Biochemist: The target is a DUF3168 domain-containing protein: MNIDTIPAALLTVGVPVSHYTASKQPDKYIVWAEDGQADSLWSDGRMQEQVVQGTIDYFTKTENDPKVAVIPNALIDADISFRLNSVQFEDETKYIHYEWIFEVV

The starting binder is a nanobody, numbered sequentially along its chain: EVQLVESGGGLVQPGGSLTLSCAASGFTFSDYAMAWYRQAPGKKRELVAGVNKEGYAYYMDSVKGRFTISRDNAKNSVYLQMNSLRAEDTAVYYCAAVDLDGGGRTYWGQGTLVTVSS

Computed backbone of the complex, before any changes:
């Protein structure tokens, strides 16, 4: 599985997307990053494939933001495994921060 | 019928420039995210750059600062300006359109060859 699947899926969401860090912080934006090997697929006592884990972080100033459903739907459509890891309100910046953890093989 | 037709590929020396074009028909162009992928011999196809319908661009790290994607919705076209070309940029380049309404279905062009050789 190609890690490029992540930015390709996120292109369909309709907000700015950055890898690792965002240089600008508009009212809505996504940052994604790979962060290591999550699990390995094994056969015959040998590693057959590496599974790469990472995060997709969505920052929005909009309450009840409809993009919150759009992001996981884009991941589903791209056959990317994920789970919602956290939802936080960031008091200093006033962003609502959604984080998904993804895995790609 | 959806069609994506790439043009502008060719042979260029290292440090040179090319502009790739992709003309689209058969769908509402302004509703689609557009992308350029490339595939070098013996390698997997990889995303080079993309531009969503809102005009936000994404670039793979190795081409940031050298390549620029743009779209012209009036001409149903997407472009890839490639500057400071290197031998590792040699590949077949594919235009792609991603259907935002149809569950992420991707339409592909036939490809245009870029060869960077001294």
């Amino acid at each position: 599985m190609n890690i490029d699947t992540i930015p390709a899926a996120l292109l369909t969401v309709g907000v700015p997307v950055s890898h690792y860090t965002a240089s600008k912080q508009p009212d809505k934006y996504i940052v994604w990053a790979e962060d290591g090997q999550a699990d390995s697929l094994w056969s015959d006592g040998r590693m057959q494939e590496q599974v790469v884990q990472g995060t997709i972080d969505y920052f929005t100033k909009t309450e009840n933001d409809p993009k919150v459903a759009v992001i996981p739907n884009a991941l589903i459509d791209a056959d990317i495994s994920f789970r919602l890891n956290s939802v936080q309100f960031e008091d200093e910046t006033k962003y609502i921060h959604y984080e998904w953890i993804f895995e790609v093989v | 019928e959806v069609q994506l037709v790439e043009s502008g590929g060719g042979l260029v020396q290292p440090g040179g420039s090319l502009t790739l074009s992709c003309a689209a028909s058969g769908f509402t162009f302004s509703d689609y995210a557009m992308a350029w992928y490339r595939q070098a011999p013996g390698k997997k196809r990889e995303l080079v750059a993309g531009v969503n319908k809102e005009g936000y661009a994404y670039y793979m790290d190795s081409v940031k600062g050298r390549f620029t994607i743009s779209r012209d919705n009036a001409k149903n076209s997407v472009y890839l300006q490639m500057n400071s070309l290197r031998a590792e940029d040699t590949a077949v380049y594919y235009c792609a359109a991603v259907d935002l309404d149809g569950g992420g279905r991707t339409y592909w062009g036939q490809g245009t060859l870029v060869t960077v050789s001294s």

Structural biologist: All the structures and outcomes here are model predictions, untested by experiment.

Biochemist: Does the first mutation, L100N, make the nanobody bind the target better?

Structural biologist: Yes, predicted binding goes up. In the binder's CDR3 loop, Leu100 rests against target Thr12. Asparagine keeps that contact and adds a hydrogen bond, so an amide may suit this hydroxyl-bearing neighbour better. Binder Met60 also meets target Asp4. This variant becomes the parent sequence, the best so far and the base for the next step.

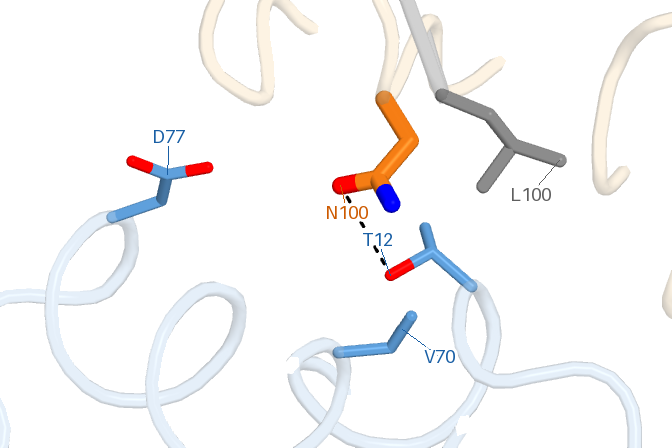
L100N near target Thr12 and Asp77, with the old side chain gray, the new one orange and target residues blue. Only one of the repeated predictions is pictured each time, with dashes for its possible hydrogen bonds; the text counts only contacts that most of the models share.

Biochemist: Does Y58A undermine what the parent sequence already does well?

Structural biologist: Yes, predicted binding falls sharply. In CDR2, binder Tyr58 lies against target Pro7, Val17 and Ser18 and hydrogen-bonds to Trp32. With alanine, no reliable bound arrangement emerges, probably because a methyl group cannot replace the ring's broad surface or its hydroxyl. Tyrosine stays.

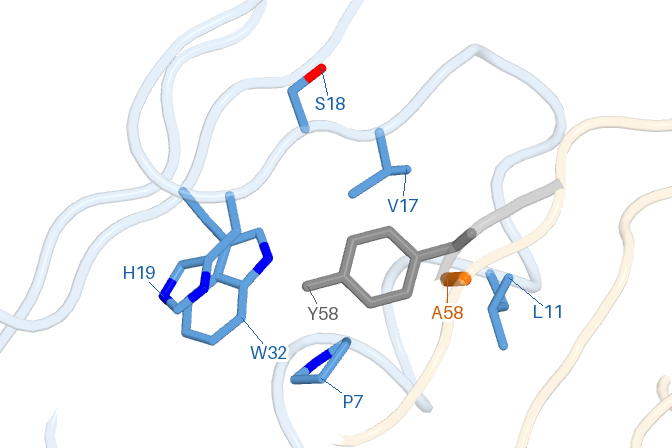
Y58A, with target Pro7, Val17, Ser18 and Trp32.

Biochemist: True or false: Y56E strengthens binding.

Structural biologist: False; modelled binding gets much weaker, so the mutation is dropped. Binder Tyr56, also in CDR2, sits against target Val15 and Pro16, whereas the glutamate variant cannot be placed with confidence. A long, flexible side chain may fit that patch poorly, though there are no new contacts to judge by.

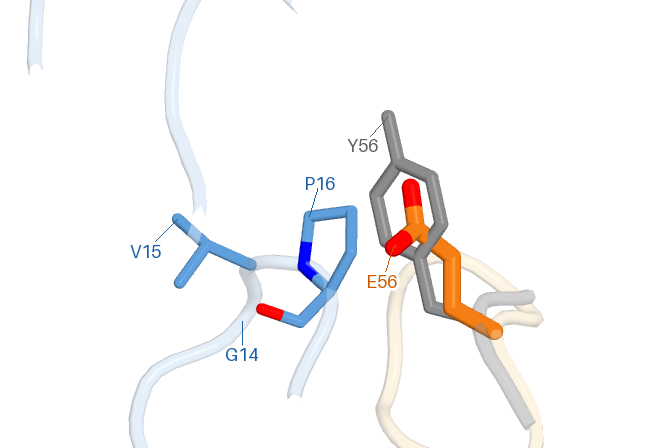
Y56E beside target Gly14, Val15 and Pro16.

Biochemist: True or false: N52V makes the nanobody a weaker binder.

Structural biologist: True, it is predicted to be far weaker. Asn52 in the binder's CDR2 nestles against target Gly14, and valine leaves the complex without a convincing geometry. Glycine exposes mostly backbone, which plausibly suits a polar amide better than a branched hydrocarbon. Asparagine is retained.

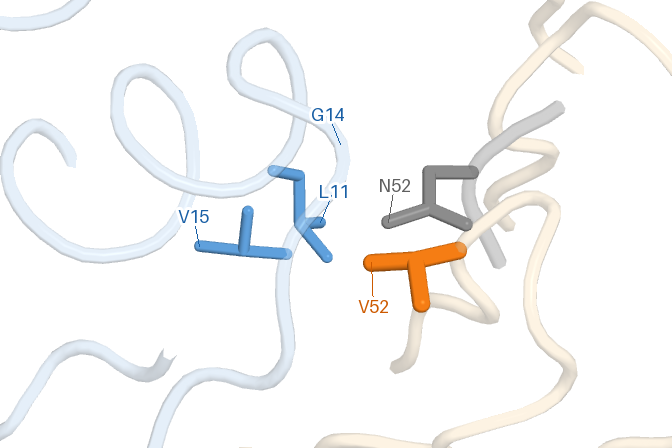
N52V, with target Leu11, Gly14 and Val15.

Biochemist: After G104I, does the binder attach better than before?

Structural biologist: Yes, it is expected to attach better. Binder Gly104 in CDR3 only grazes target Asp77. Isoleucine lies against Asp77 and Ala78 on that helix and makes a main-chain hydrogen bond to the Asp77 backbone, suggesting that the added bulk seats the loop.

Elsewhere, binder Lys44 bonds to the backbone of target Met1, and binder Tyr58 and Asp61 reach target His19 and Tyr20, respectively. Binder Leu47, Met60 and Val98 lose their respective contacts with target Ala8, Asp4 and Thr12. G104I joins the parent sequence.

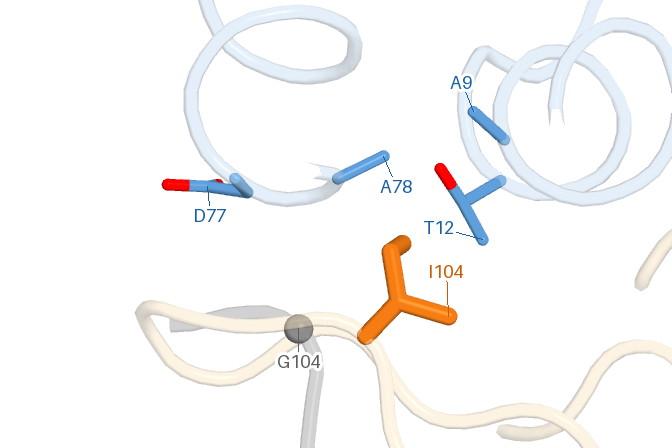
G104I, with target Ala9, Asp77 and Ala78.

Biochemist: Does Y58H make the binder stick better?

Structural biologist: No, it makes predicted binding much worse and is set aside. Binder Tyr58 here touches target Pro7, Val17 and His19. Histidine contacts target Val17, Ser18, His19 and Trp32, hydrogen-bonding to Trp32 and the Val17 backbone, while binder Met60 also meets Trp32. However, the Pro7 contact goes, as does binder Asp61's hydrogen bond to target His19. Those losses may outweigh the gains.

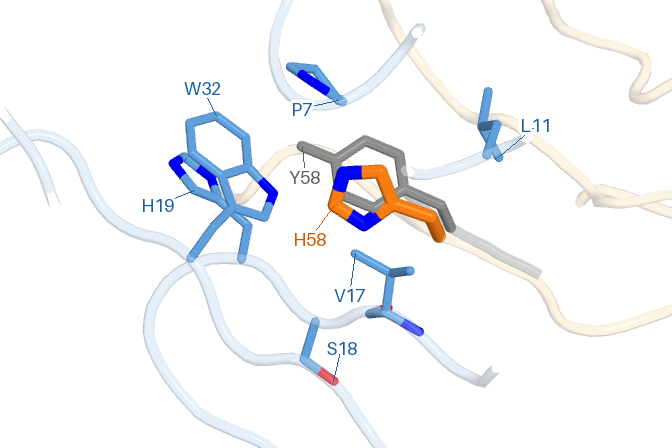
Y58H among target Pro7, Val17, His19 and Trp32.

Biochemist: Does Y56I improve binding?

Structural biologist: No, the model has it binding far worse. Binder Tyr56's contact with target Val15 and Pro16 gives way to an uncertain placement of the whole nanobody. Hydrophobicity alone is apparently insufficient, even beside nonpolar residues. The parent sequence is unchanged.

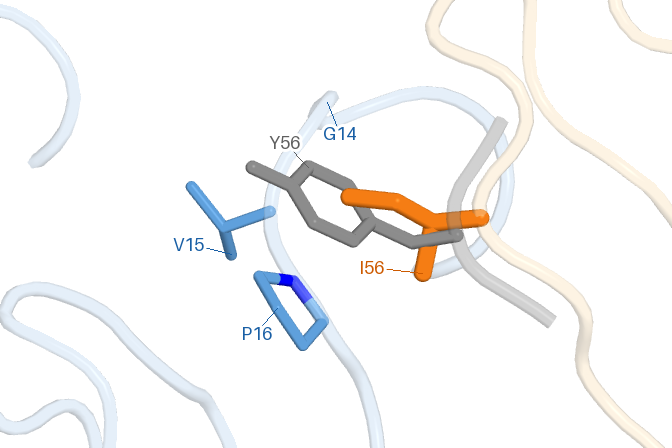
Y56I, with target Val15 and Pro16.

Biochemist: Does D99T undermine the parent sequence's hold on the target?

Structural biologist: No, it builds on it, with better predicted binding, and is carried forward. Binder Asp99 in CDR3 has no consistent target contact, and threonine merely brushes target Thr12, so the benefit may be indirect. Binder Asn52 and Tyr58 pick up target Leu11 and Ser18, respectively. Binder Arg45 gains a backbone hydrogen bond with target Asn2, while binder Lys44 loses its bond to target Met1.

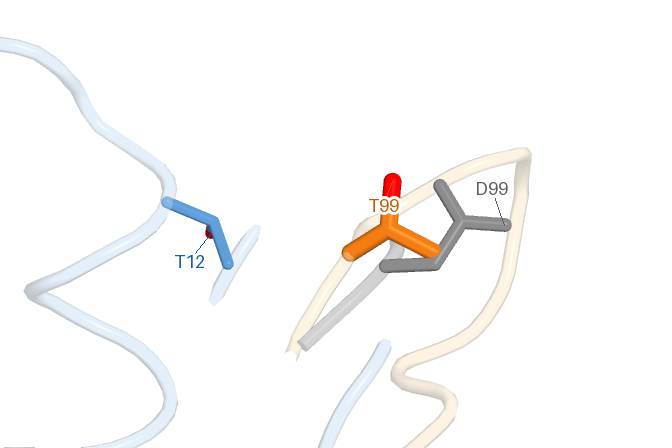
D99T, with target Thr12.

Biochemist: True or false: Y56D strengthens binding.

Structural biologist: True, computed binding improves, and Y56D enters the parent sequence. Like tyrosine, binder Asp56 lies against target Val15 and Pro16, and binder Asn52 now gains contact with target Gly14. Perhaps this short side chain preserves the packing while letting its neighbour settle. Charge alone is an unlikely explanation, since glutamate fares badly, albeit in an earlier parent sequence.

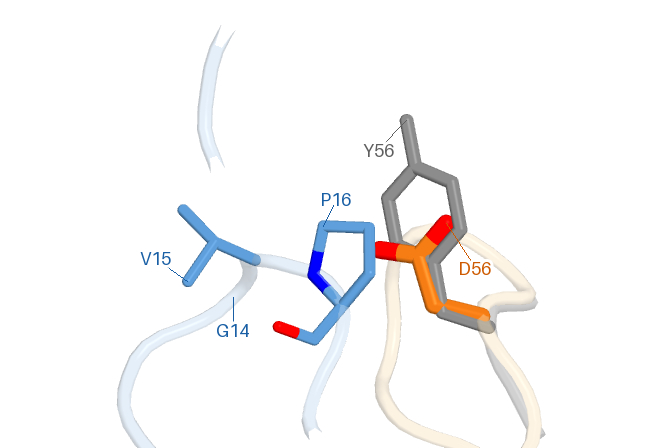
Y56D beside target Gly14, Val15 and Pro16.

Biochemist: True or false: I104E makes it a weaker binder.

Structural biologist: True, it is predicted to be weaker, so isoleucine stays. Binder Ile104 now contacts target Ala9, Asp77 and Ala78 and has its backbone bond to Asp77. Glutamate only skims Asp77, probably a poor match for both that like charge and the nonpolar alanines. Binder Asn100 regains a hydrogen bond to target Thr12, but binder Asn52 loses target Leu11, and binder Tyr58 loses target Ser18 and His19.

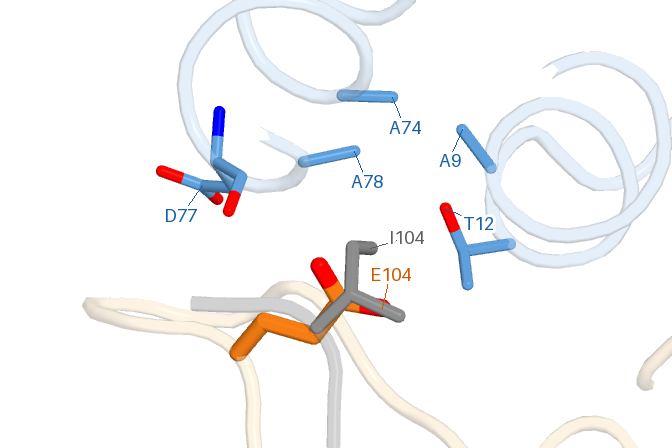
I104E, with target Ala9, Asp77 and Ala78.

Biochemist: With Y58N, does the nanobody attach better?

Structural biologist: No, it attaches far less well in the prediction. Binder Tyr58 spans target Pro7, Val17, Ser18 and His19 and bonds to Trp32; asparagine keeps only Val17, seemingly lacking the reach. Binder Asn52, Asp61 and Ile104 also lose interactions with target Gly14, His19 and Asp77, respectively. New contacts from binder Tyr37 to target Asp4, and binder Met60 to target His19 and Trp32, do not compensate. Tyrosine remains.

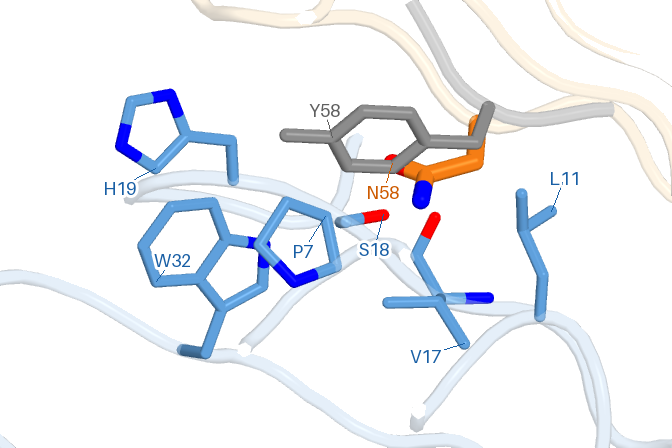
Y58N among target Pro7, Val17, Ser18, His19 and Trp32.

Biochemist: Does D56G help it stick to the target?

Structural biologist: No, modelled binding is much worse, and aspartate is kept. Where binder Asp56 rests on target Val15 and Pro16, glycine hardly reaches Pro16. Binder Asn52 loses target Leu11, and binder Tyr58 loses its contact with target His19 and its bond to Trp32. Removing the side chain may loosen CDR2 as a whole.

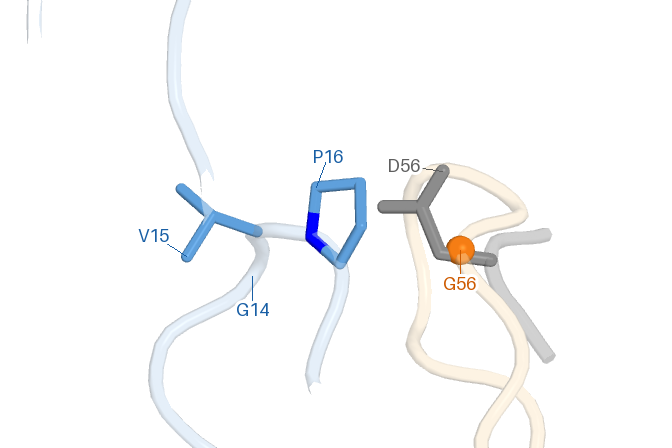
D56G, with target Val15 and Pro16.

Biochemist: Does A33M make it bind better?

Structural biologist: No, it is predicted to bind worse, so alanine stays. Binder Ala33 in CDR1 touches target Leu11, as does methionine. Binder Tyr58 gains contact with that leucine, but binder Asn52 loses both it and target Gly14. The larger side chain may crowd an already snug spot.

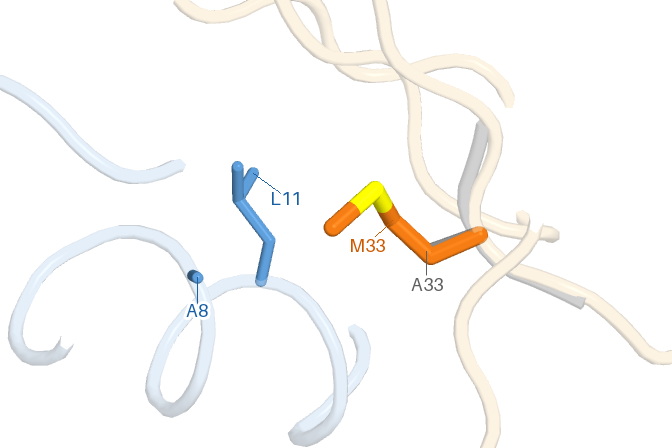
A33M, with target Ala8 and Leu11.

Biochemist: Does G50K undermine what the parent sequence does well?

Structural biologist: Yes, severely, according to the prediction. Binder Gly50 in CDR2 lies just within reach of target Leu11, and the lysine variant has no dependable binding arrangement. There is probably no room for a long, charged side chain against that helix. Glycine is retained.

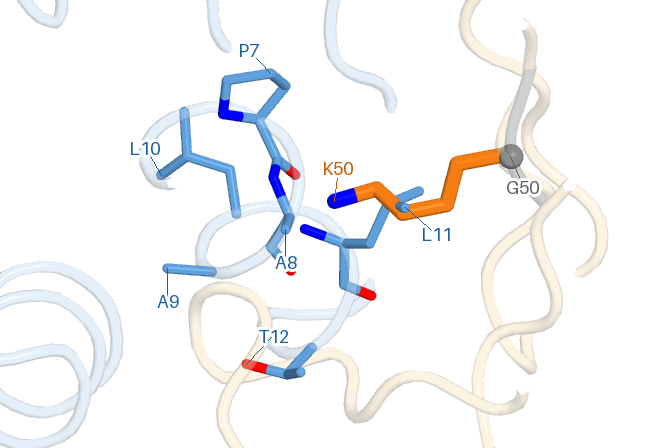
G50K laid onto the earlier design's pose, with target Pro7 through Thr12.

Biochemist: True or false: Y58H strengthens binding in the current parent sequence.

Structural biologist: False; predicted binding gets weaker, and tyrosine stays. Histidine keeps tyrosine's contacts with target Val17, Ser18 and His19 and the Trp32 hydrogen bond, adds packing against Trp32 and a bond to the Val17 backbone, but again loses Pro7. Binder Met60 gains target His19 and Trp32, binder Asp61 switches to a backbone bond with His19, and binder Asn52 loses target Gly14. The recurring loss suggests that reaching target Pro7 matters.

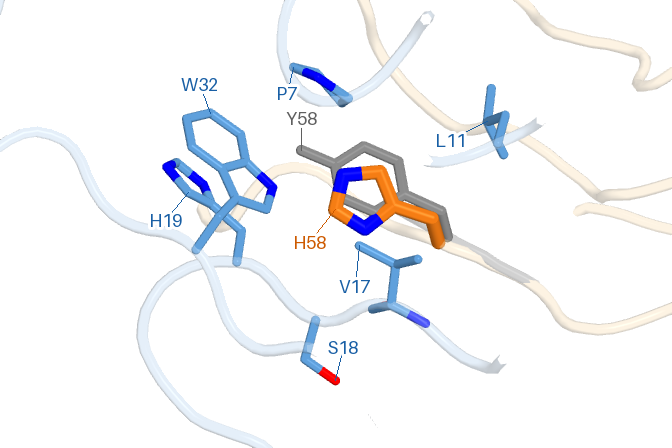
Y58H, with target Pro7, Val17, Ser18, His19 and Trp32.

Biochemist: True or false: D56I weakens the binder.

Structural biologist: True, computed binding becomes far weaker, and the mutation is discarded. Isoleucine touches target Val15 and Pro16 just as aspartate does. However, binder Asn52 loses its contact with target Gly14 and its hydrogen bond to the Val15 backbone. Isoleucine branches close to the main chain and may disturb that neighbour.

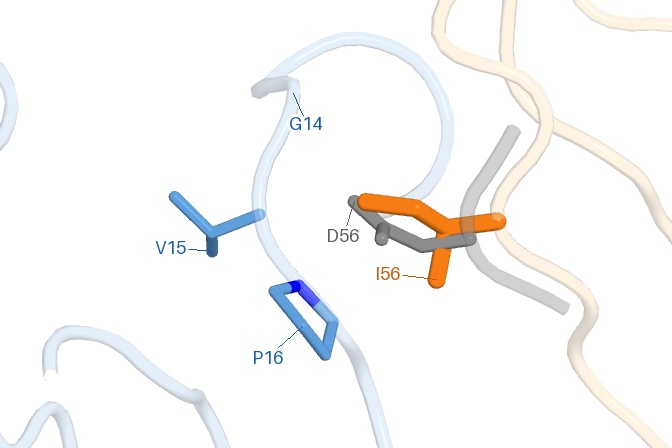
D56I beside target Gly14, Val15 and Pro16.

Biochemist: After I104T, does the binder attach better than before?

Structural biologist: No, it is expected to attach less well. Threonine still meets target Asp77 but lacks isoleucine's backbone bond there and its contacts with target Ala9 and Ala78. Binder Tyr58 also loses target Ser18. A smaller, more polar side chain seems unable to bridge the alanines, so isoleucine remains.

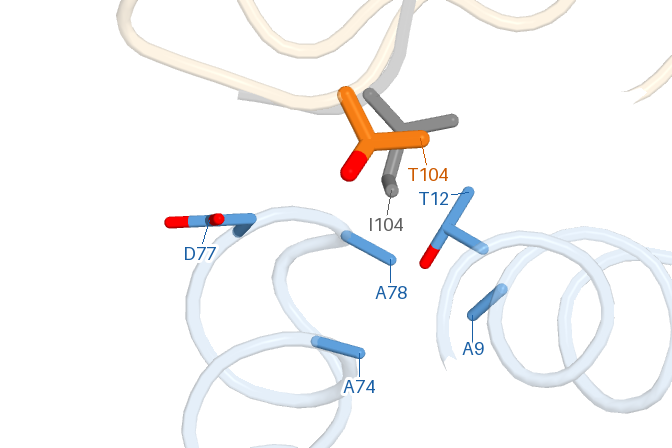
I104T, with target Ala9, Asp77 and Ala78.

Biochemist: Does N52S make it stick better?

Structural biologist: No, this step makes predicted binding worse, and asparagine stays. Binder Asn52 fits against target Leu11 and Gly14 and hydrogen-bonds to the Val15 backbone, while serine makes only glancing contact with Leu11. Although polar, it is probably too short for the job.

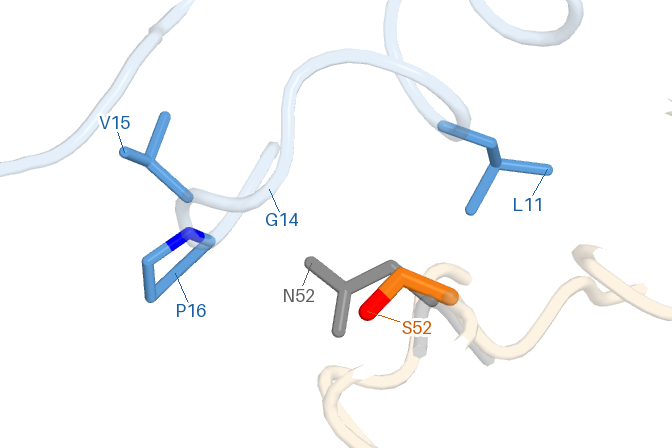
N52S, with target Leu11, Gly14 and Val15.

Biochemist: Which design is best overall?

Structural biologist: Y56D+D99T+L100N+G104I, which has a confidently modelled interface and is predicted to bind far better than the start: EVQLVESGGGLVQPGGSLTLSCAASGFTFSDYAMAWYRQAPGKKRELVAGVNKEGDAYYMDSVKGRFTISRDNAKNSVYLQMNSLRAEDTAVYYCAAVTNDGGIRTYWGQGTLVTVSS

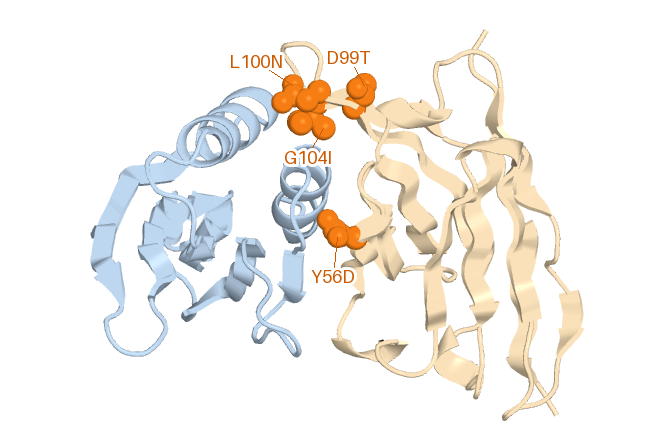
The final complex, with the target pale blue, the binder pale orange and side chains that differ from the start as orange spheres.

Biochemist: What does this target want from a binder?

Structural biologist: The predictions favor a CDR2 closely fitted to the target stretch from Gly14 to His19. Binder Tyr58 supplies a large ring reaching target Pro7 and a hydrogen bond to target Trp32. Binder Asn52 offers an amide to the target backbone, and compact Asp56 lies against target Val15 and Pro16.

In CDR3, they favor nonpolar Ile104 against target Ala9 and Ala78, polar Asn100 touching target Thr12 and, in the final model, bonding to target Asp77, and threonine over aspartate at binder position 99. The framework adds contacts that no step probes, including binder Leu47 with target Asp4 and Pro7, and binder Asp61 and Lys64 with target His19.

On the binder, the predictions argue against bulk at 33 or 50, smaller residues at 58, valine or serine at 52, glycine, isoleucine or glutamate at 56, and polar replacements at 104. They generally favor side chains that make their own contacts while preserving those of Asn52 and Tyr58.